The target was a plant protein, U3 small nucleolar RNA-associated protein 6 N-terminal domain-containing protein, with this sequence: MADVVQYRLEKTLIELEDLERKGIFSRAELAEIVKKRRKFEYSLKRPSPLKQDYLTFIDYEKHLHQLRCLRARSIARELKESGTKKRLKKSVSDDAGILRILGIFRLAVMRFKGDIDLWFRYLEFCREHGHGRMKKV

The starting binder was a nanobody: QVQLAESGGGLVQPGGSLRLSCSASGGISSIEIVGWYRQAPGKQRELVASIYIRDSTITNYADSVKGRFTISRDNVEKRVYLEMNNLKPEDTAVYYCNALKSVTSYWGQGTQVTVSS

Modelled complex:
Amino acid sequence: MADVVQYRLEKTLIELEDLERKGIFSRAELAEIVKKRRKFEYSLKRPSPLKQDYLTFIDYEKHLHQLRCLRARSIARELKESGTKKRLKKSVSDDAGILRILGIFRLAVMRFKGDIDLWFRYLEFCREHGHGRMKKV
Amino acid sequence: QVQLAESGGGLVQPGGSLRLSCSASGGISSIEIVGWYRQAPGKQRELVASIYIRDSTITNYADSVKGRFTISRDNVEKRVYLEMNNLKPEDTAVYYCNALKSVTSYWGQGTQVTVSS
């Protein structure tokens, strides 16, 4: 029987496979992403994870999101120049980077509830990238 | 494996300009994205600007710097620049060069930019 962590890992693999189908990441790159994400997830499962563990994970996911967006933009331009009507379909992977970062932020503020600076960073990220989407407690 | 070197930081009055430079060991041709990030004390590091090396027309800017900062690359020396104009006190931070070689990120040591009246 799969637990909640196992379901999240499986959903993540589906998103990564979509990115491979779109040509955004190679299989070798996906393997590295999975390895890094697993390492970060284990660091957060320790009895006393540090605030920095969450921030480092967030930084990593921000870099992946930036790379995904730029590669997707490049692919879209190539499809347009080839004269094909085919375009990248909107899919679960299109929003996944921002949603994943928001998820890590939520875990961080729940762990460090009294950290006002961390809450401010979370809310600013929501405002900048989530536009009217996420409201904190 | 990739070593980054930043230069061009310093102290400048509000309204002034600075040009940051980032170089990579072995040049930037093996790198896909170069980004400039900044971190003020007590704040999280934030993206300022980024450039796709294979097509330098693909750039992104933080809203707070649009129209004032320009990221570009050198065709010959394989450097990336951040031109910072009309600097404001809130631009004060350590600025870091970041290079994405595939999905692996490398960071420079940072260069201090201080904007003070």

The site was largely helical. Its central stretch ran from target His63 to Glu78, with Leu67 and Leu70 set among polar residues and several arginines. Beside it, target Phe25, Ile33 and Leu64 formed a hydrophobic patch bordered by Glu29 and Glu32. Numbering is sequential along each chain, without an antibody scheme. All structures and binding changes came from a model's prediction of each variant's interface, and none was measured.

Step 1, p.Asp55Ile, weakened the modelled interaction. Binder Asp55, in CDR2, had formed a salt bridge with target Arg77, whereas isoleucine only grazed Ser74 and Glu78. A hydrophobic side chain probably gained too little on this polar surface to offset the lost charge pair. The starting design remained the incumbent, the best design so far.

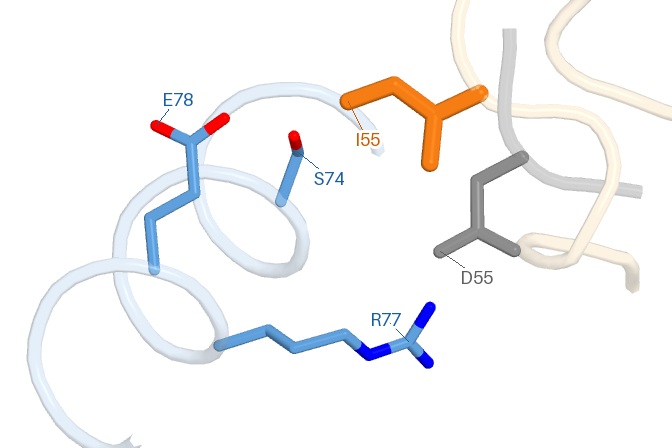
The p.Asp55Ile replacement near target Ser74, Arg77 and Glu78, with the old side chain gray, the new one orange and target residues blue. Only one of the repeated predictions is pictured each time, with dashes for its possible hydrogen bonds; only those that persist from model to model count as bonds in the text.

Step 2, p.Ile33Arg, was strongly disfavored by the calculation. Binder Ile33, in CDR1, had rested against target Gln66, Leu67 and Leu70, but the variant could not be placed reliably. A long, charged side chain was presumably a poor fit against the leucines.

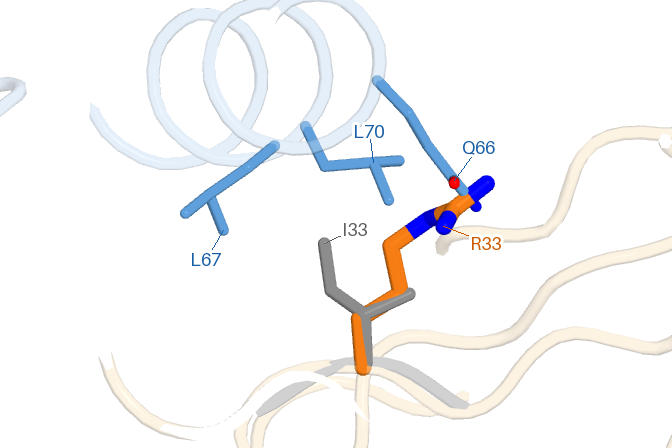
The p.Ile33Arg variant laid onto the earlier pose, with target Gln66, Leu67 and Leu70.

In step 3, p.Ile33Leu + p.Val103Asp made the modelled interaction much weaker, leaving no dependable binding geometry. Binder Val103, in CDR3, had occupied the hydrophobic patch, where aspartate would bring a negative charge close to target Glu29 and Glu32. Leucine also reshaped the CDR1 side chain, so the two effects could not be separated.

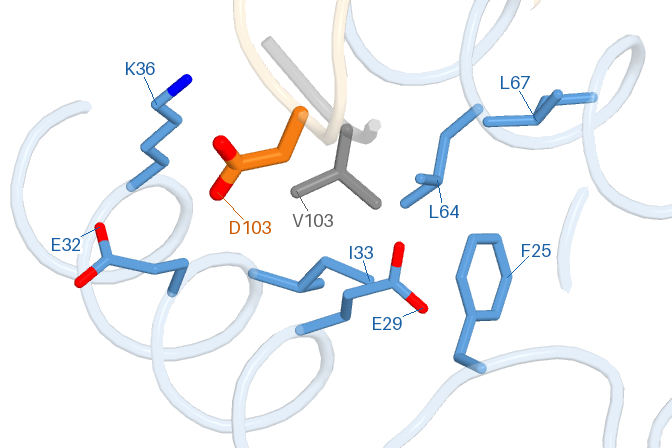
The p.Val103Asp replacement with target Phe25, Glu29, Glu32, Ile33, Lys36, Leu64 and Leu67.

The calculation heavily disfavored step 4, p.Glu32Trp. Binder Glu32, in CDR1, had paired with target Arg71, despite lying near the like-charged Glu29. The variant's placement was uncertain, but lost charge and added bulk were both plausible causes.

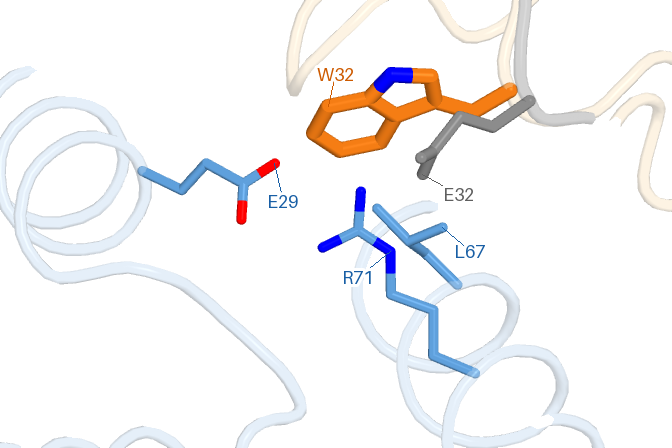
The p.Glu32Trp replacement with target Glu29, Leu67 and Arg71.

Step 5, p.Glu32Trp + p.Ile58Gln, also gave a much weaker modelled interaction. Binder Ile58, in CDR2, had lain against target Arg73 and Ser74, and the variant again lacked a trustworthy position. Tryptophan alone had done as much, so little could be learned about glutamine.

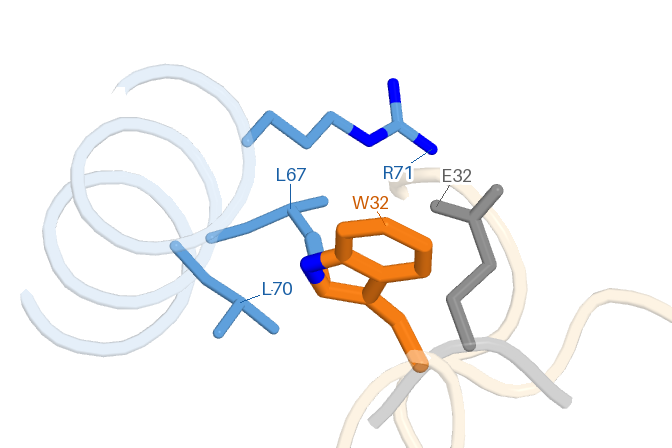
The p.Glu32Trp replacement with target Leu67, Leu70 and Arg71.

With step 6, p.Ser105Pro, the modelled interaction got stronger. The CDR3 serine had touched and hydrogen-bonded to target His63. Proline gave up that bond but packed against both His63 and Tyr60. Its compact ring probably suited these aromatic neighbors and may have stiffened the loop. This variant became the incumbent.

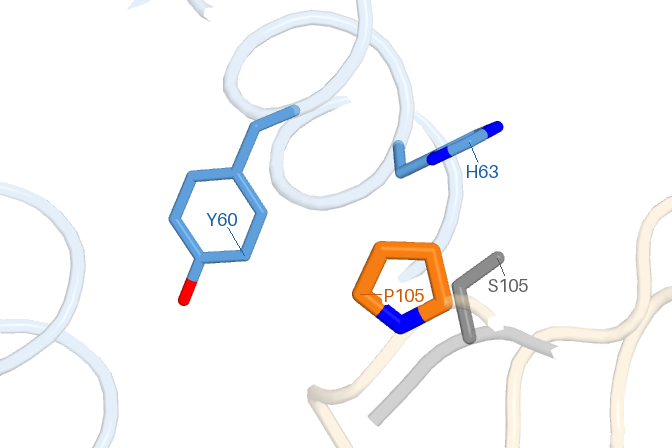
The p.Ser105Pro replacement with target Tyr60 and His63.

Step 7, p.Glu32Trp + p.Tyr52Phe, was strongly disfavored by the calculation. Tryptophan lay against target Leu67 and Arg71, without glutamate's salt bridge. In CDR2, phenylalanine extended the tyrosine's contact with target Leu70 to Arg71 and Ser74. The extra packing did not compensate, and the earlier results pointed to tryptophan as the likely liability.

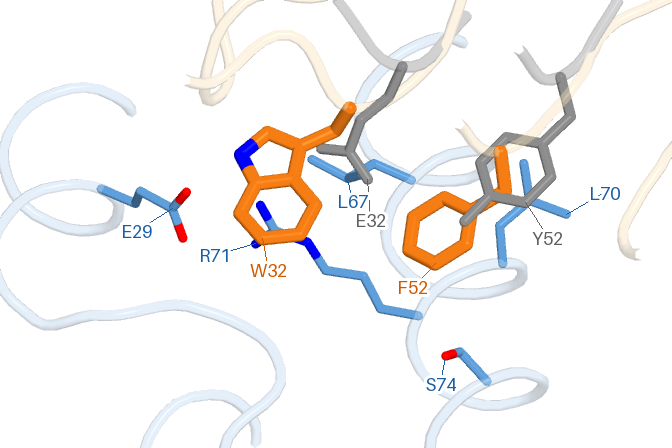
The p.Glu32Trp + p.Tyr52Phe replacements with target Glu29, Leu67, Leu70, Arg71 and Ser74.

At step 8, p.Asn98His, the modelled interaction weakened. Like asparagine, the CDR3 histidine hydrogen-bonded to target His63, and it also packed against that ring, while binder Ser102 gained packing with target Glu29. These contacts did not explain the decline.

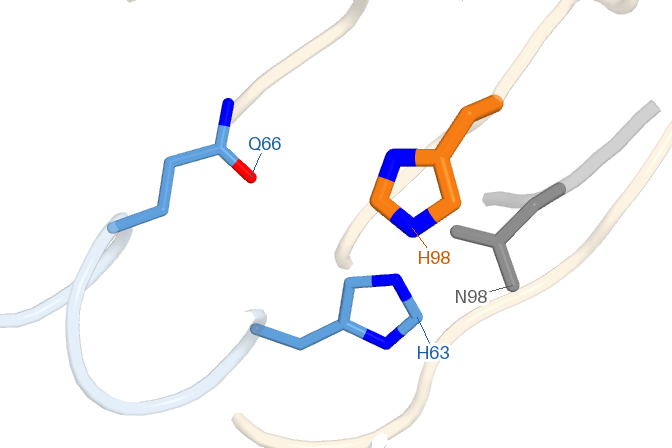
The p.Asn98His replacement with target His63 and Gln66.

Step 9, p.Ser102Pro, left the modelled interaction about the same. The CDR3 serine's hydrogen bond to target Glu29 gave way to a glancing contact with Leu67, and the binder shifted. Among other changes, binder Gln44 gained a hydrogen bond to target Asp117, while binder Ser50 lost its bond to target Gln66. Gains and losses apparently balanced, and the incumbent stayed.

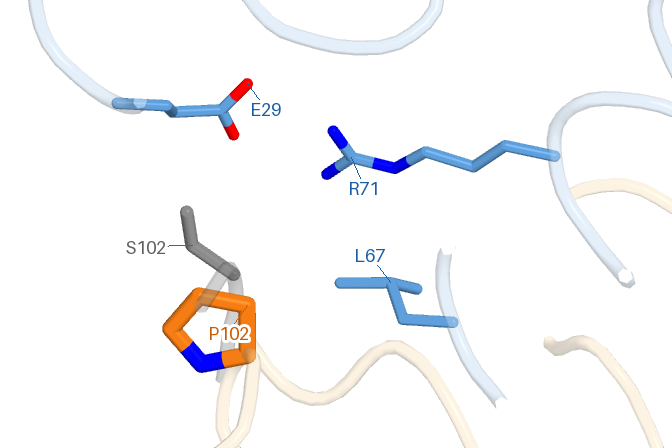
The p.Ser102Pro replacement with target Glu29, Leu67 and Arg71.

The calculation favored step 10, p.Glu32Asp + p.Leu100Ile. The shorter acid kept the salt bridge to target Arg71 and the contact with Leu67, though it sat near Glu29. In CDR3, isoleucine retained leucine's packing on target His63 but not on Leu67. Binder Tyr52 reached target Arg71, and binder Ser102 lost its bond to Glu29. A subtly better fit was possible, but neither replacement could be credited alone. Both passed into the incumbent.

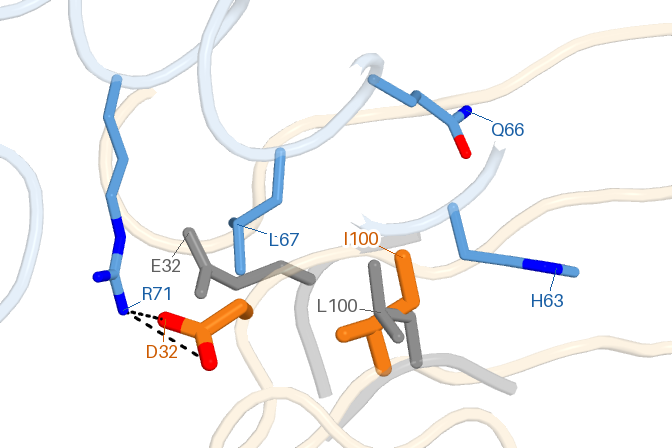
The p.Glu32Asp + p.Leu100Ile replacements with target His63, Gln66, Leu67 and Arg71.

Step 11, p.Ile58Val, strengthened the modelled interaction. Valine preserved the contacts that isoleucine then made with target Leu70, Arg73 and Ser74, while binder Asp55 gained packing and a hydrogen bond with Ser74. The smaller side chain may have let CDR2 settle closer to the helix, and it was carried forward.

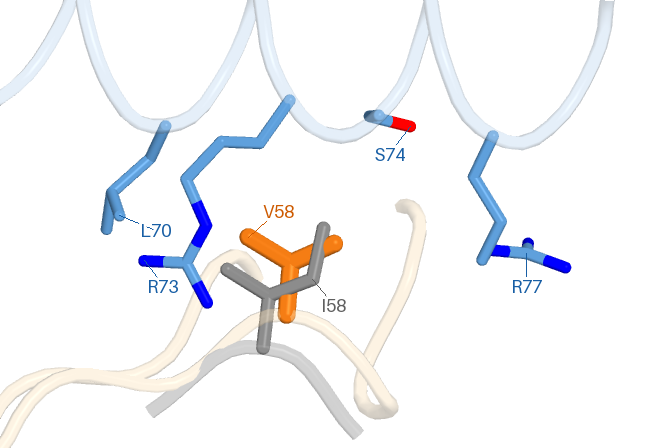
The p.Ile58Val replacement with target Leu70, Arg73, Ser74 and Arg77.

The calculation was indifferent to step 12, p.Thr57Ser. Either CDR2 residue hydrogen-bonded to target Arg77, suggesting that threonine's methyl group contributed little. Threonine was retained.

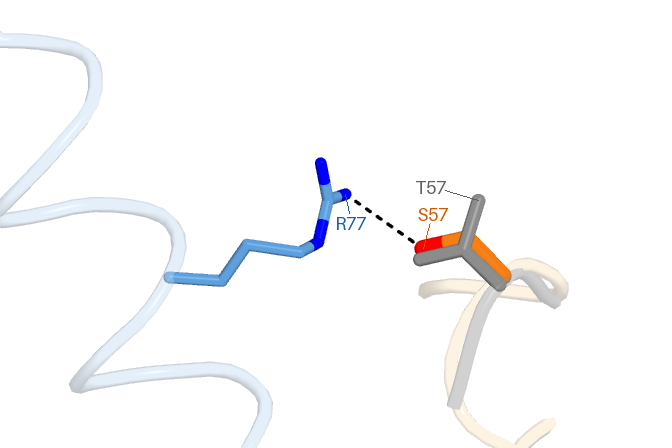
The p.Thr57Ser replacement with target Arg77.

In step 13, p.Asn98Asp, the modelled interaction barely changed. Aspartate kept the hydrogen bond to target His63. Given the histidine result, size seemed more important here than charge. The incumbent kept asparagine.

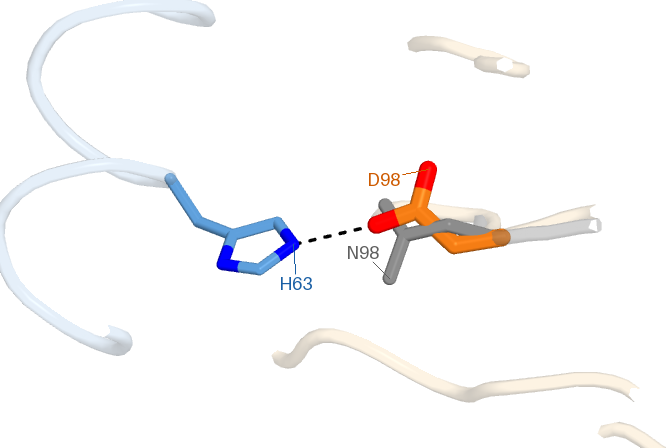
The p.Asn98Asp replacement with target His63.

Step 14, p.Ser50Thr + p.Asp55Gly, made little difference to the modelled interaction and was not adopted. Threonine in CDR2 lost serine's hydrogen bond to target Gln66, and glycine gave up the bonds to Ser74 and Arg77, although it also removed a negative charge near Glu78. Binder Thr57 lost its bond to Arg77 too. However, the backbone of binder Ser56 now hydrogen-bonded to target Ser74 and Glu78, and binder Tyr52 to Arg71. Glycine's flexibility may have allowed a compensation that isoleucine had not.

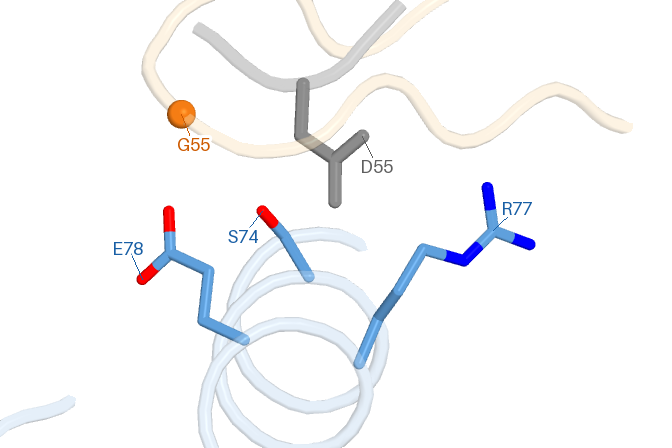
The p.Asp55Gly replacement with target Ser74, Arg77 and Glu78.

Step 15, p.Ile33Phe, made the modelled interaction far weaker. Phenylalanine still met target Gln66 and Leu70, but both it and binder Asp32 lost contact with Leu67. Binder Arg54 also approached the like-charged target Arg71. Hydrophobicity alone appeared insufficient, with the bulky ring probably displacing its neighbors.

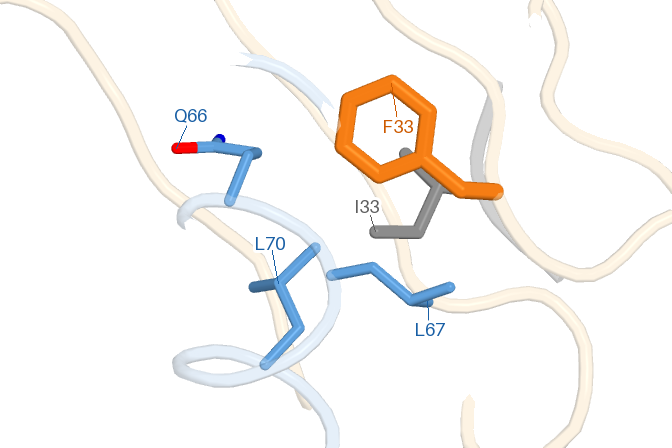
The p.Ile33Phe replacement with target Gln66, Leu67 and Leu70.

The calculation disfavored step 16, p.Pro105Ile. Both residues packed against target Tyr60 and His63, so the contacts offered no explanation. Proline's advantage over both serine and isoleucine may have come from its constrained backbone.

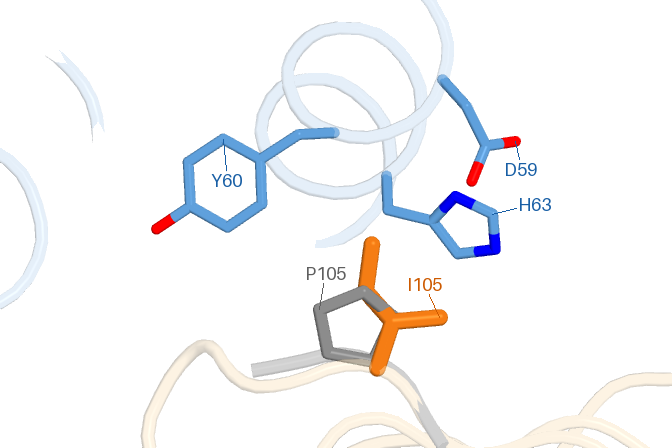
The p.Pro105Ile replacement with target Asp59, Tyr60 and His63.

With step 17, p.Val103Glu, the modelled interaction weakened sharply. Valine had sat among target Phe25, Glu29, Glu32, Ile33 and Leu64, its backbone hydrogen-bonded to Tyr60. The variant had no reliable placement. As with aspartate, burying an acid beside the target's own acids was probably costly.

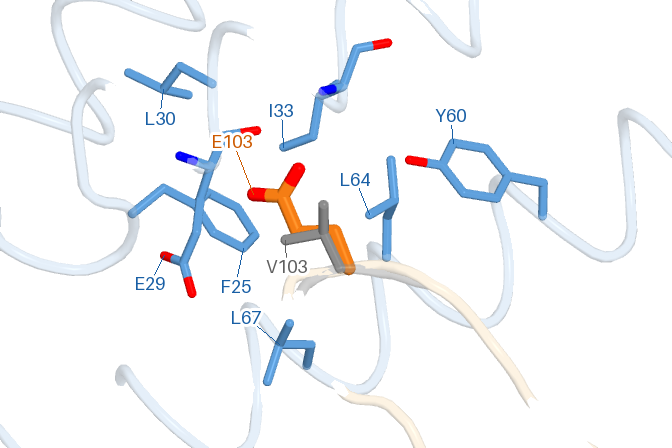
The p.Val103Glu variant laid onto the earlier pose, with target Phe25, Glu29, Ile33, Tyr60 and Leu64.

Step 18, p.Val103Ile, was disfavored by the calculation, though less severely. Isoleucine stayed in the patch but lost the contact with target Glu32, and packing on Tyr60 replaced the backbone hydrogen bond. Binder Asn98 lost its bond to target His63, Pro105 left Tyr60, and Ile100 left Leu67, which it had regained in the incumbent. One extra carbon seemed enough to disturb CDR3.

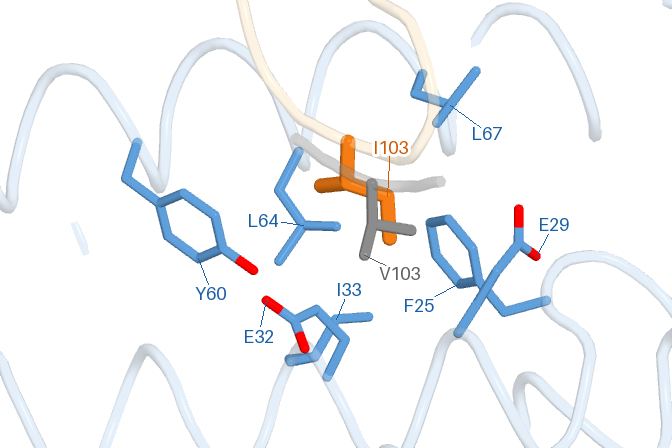
The p.Val103Ile replacement with target Phe25, Glu29, Glu32, Ile33, Tyr60, Leu64 and Leu67.

The best design overall was therefore the incumbent from step 11, carrying p.Glu32Asp + p.Ile58Val + p.Leu100Ile + p.Ser105Pro. Its interface was confidently predicted, and its modelled interaction was far stronger than at the start. Its sequence was: QVQLAESGGGLVQPGGSLRLSCSASGGISSIDIVGWYRQAPGKQRELVASIYIRDSTVTNYADSVKGRFTISRDNVEKRVYLEMNNLKPEDTAVYYCNAIKSVTPYWGQGTQVTVSS

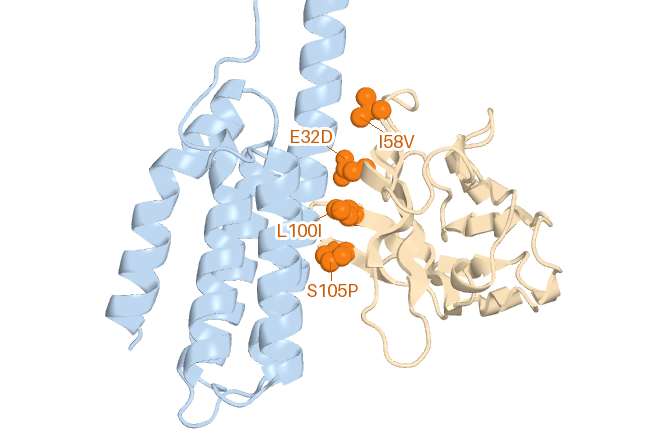
The final complex, with the target pale blue, the binder pale orange and side chains that differ from the start as orange spheres.

The predictions favored compact, closely fitting hydrophobic side chains on the binder: Ile33 against target Leu67 and Leu70, Val103 in the patch around Phe25 and Leu64, Val58 beside Arg73 and Ser74, and Pro105 against Tyr60 and His63. They also favored an acid at binder position 32 facing target Arg71, with Asp32 and Ile100 supported only as a pair. Small hydrogen-bonding residues suited binder positions 57 and 98, while position 55 accepted aspartate or, alongside Thr50, glycine. The replacements to avoid, on these predictions, were charges at binder positions 33 and 103, bulkier side chains at 32, 33, 98 and 103, and isoleucine at 55 or in place of Pro105.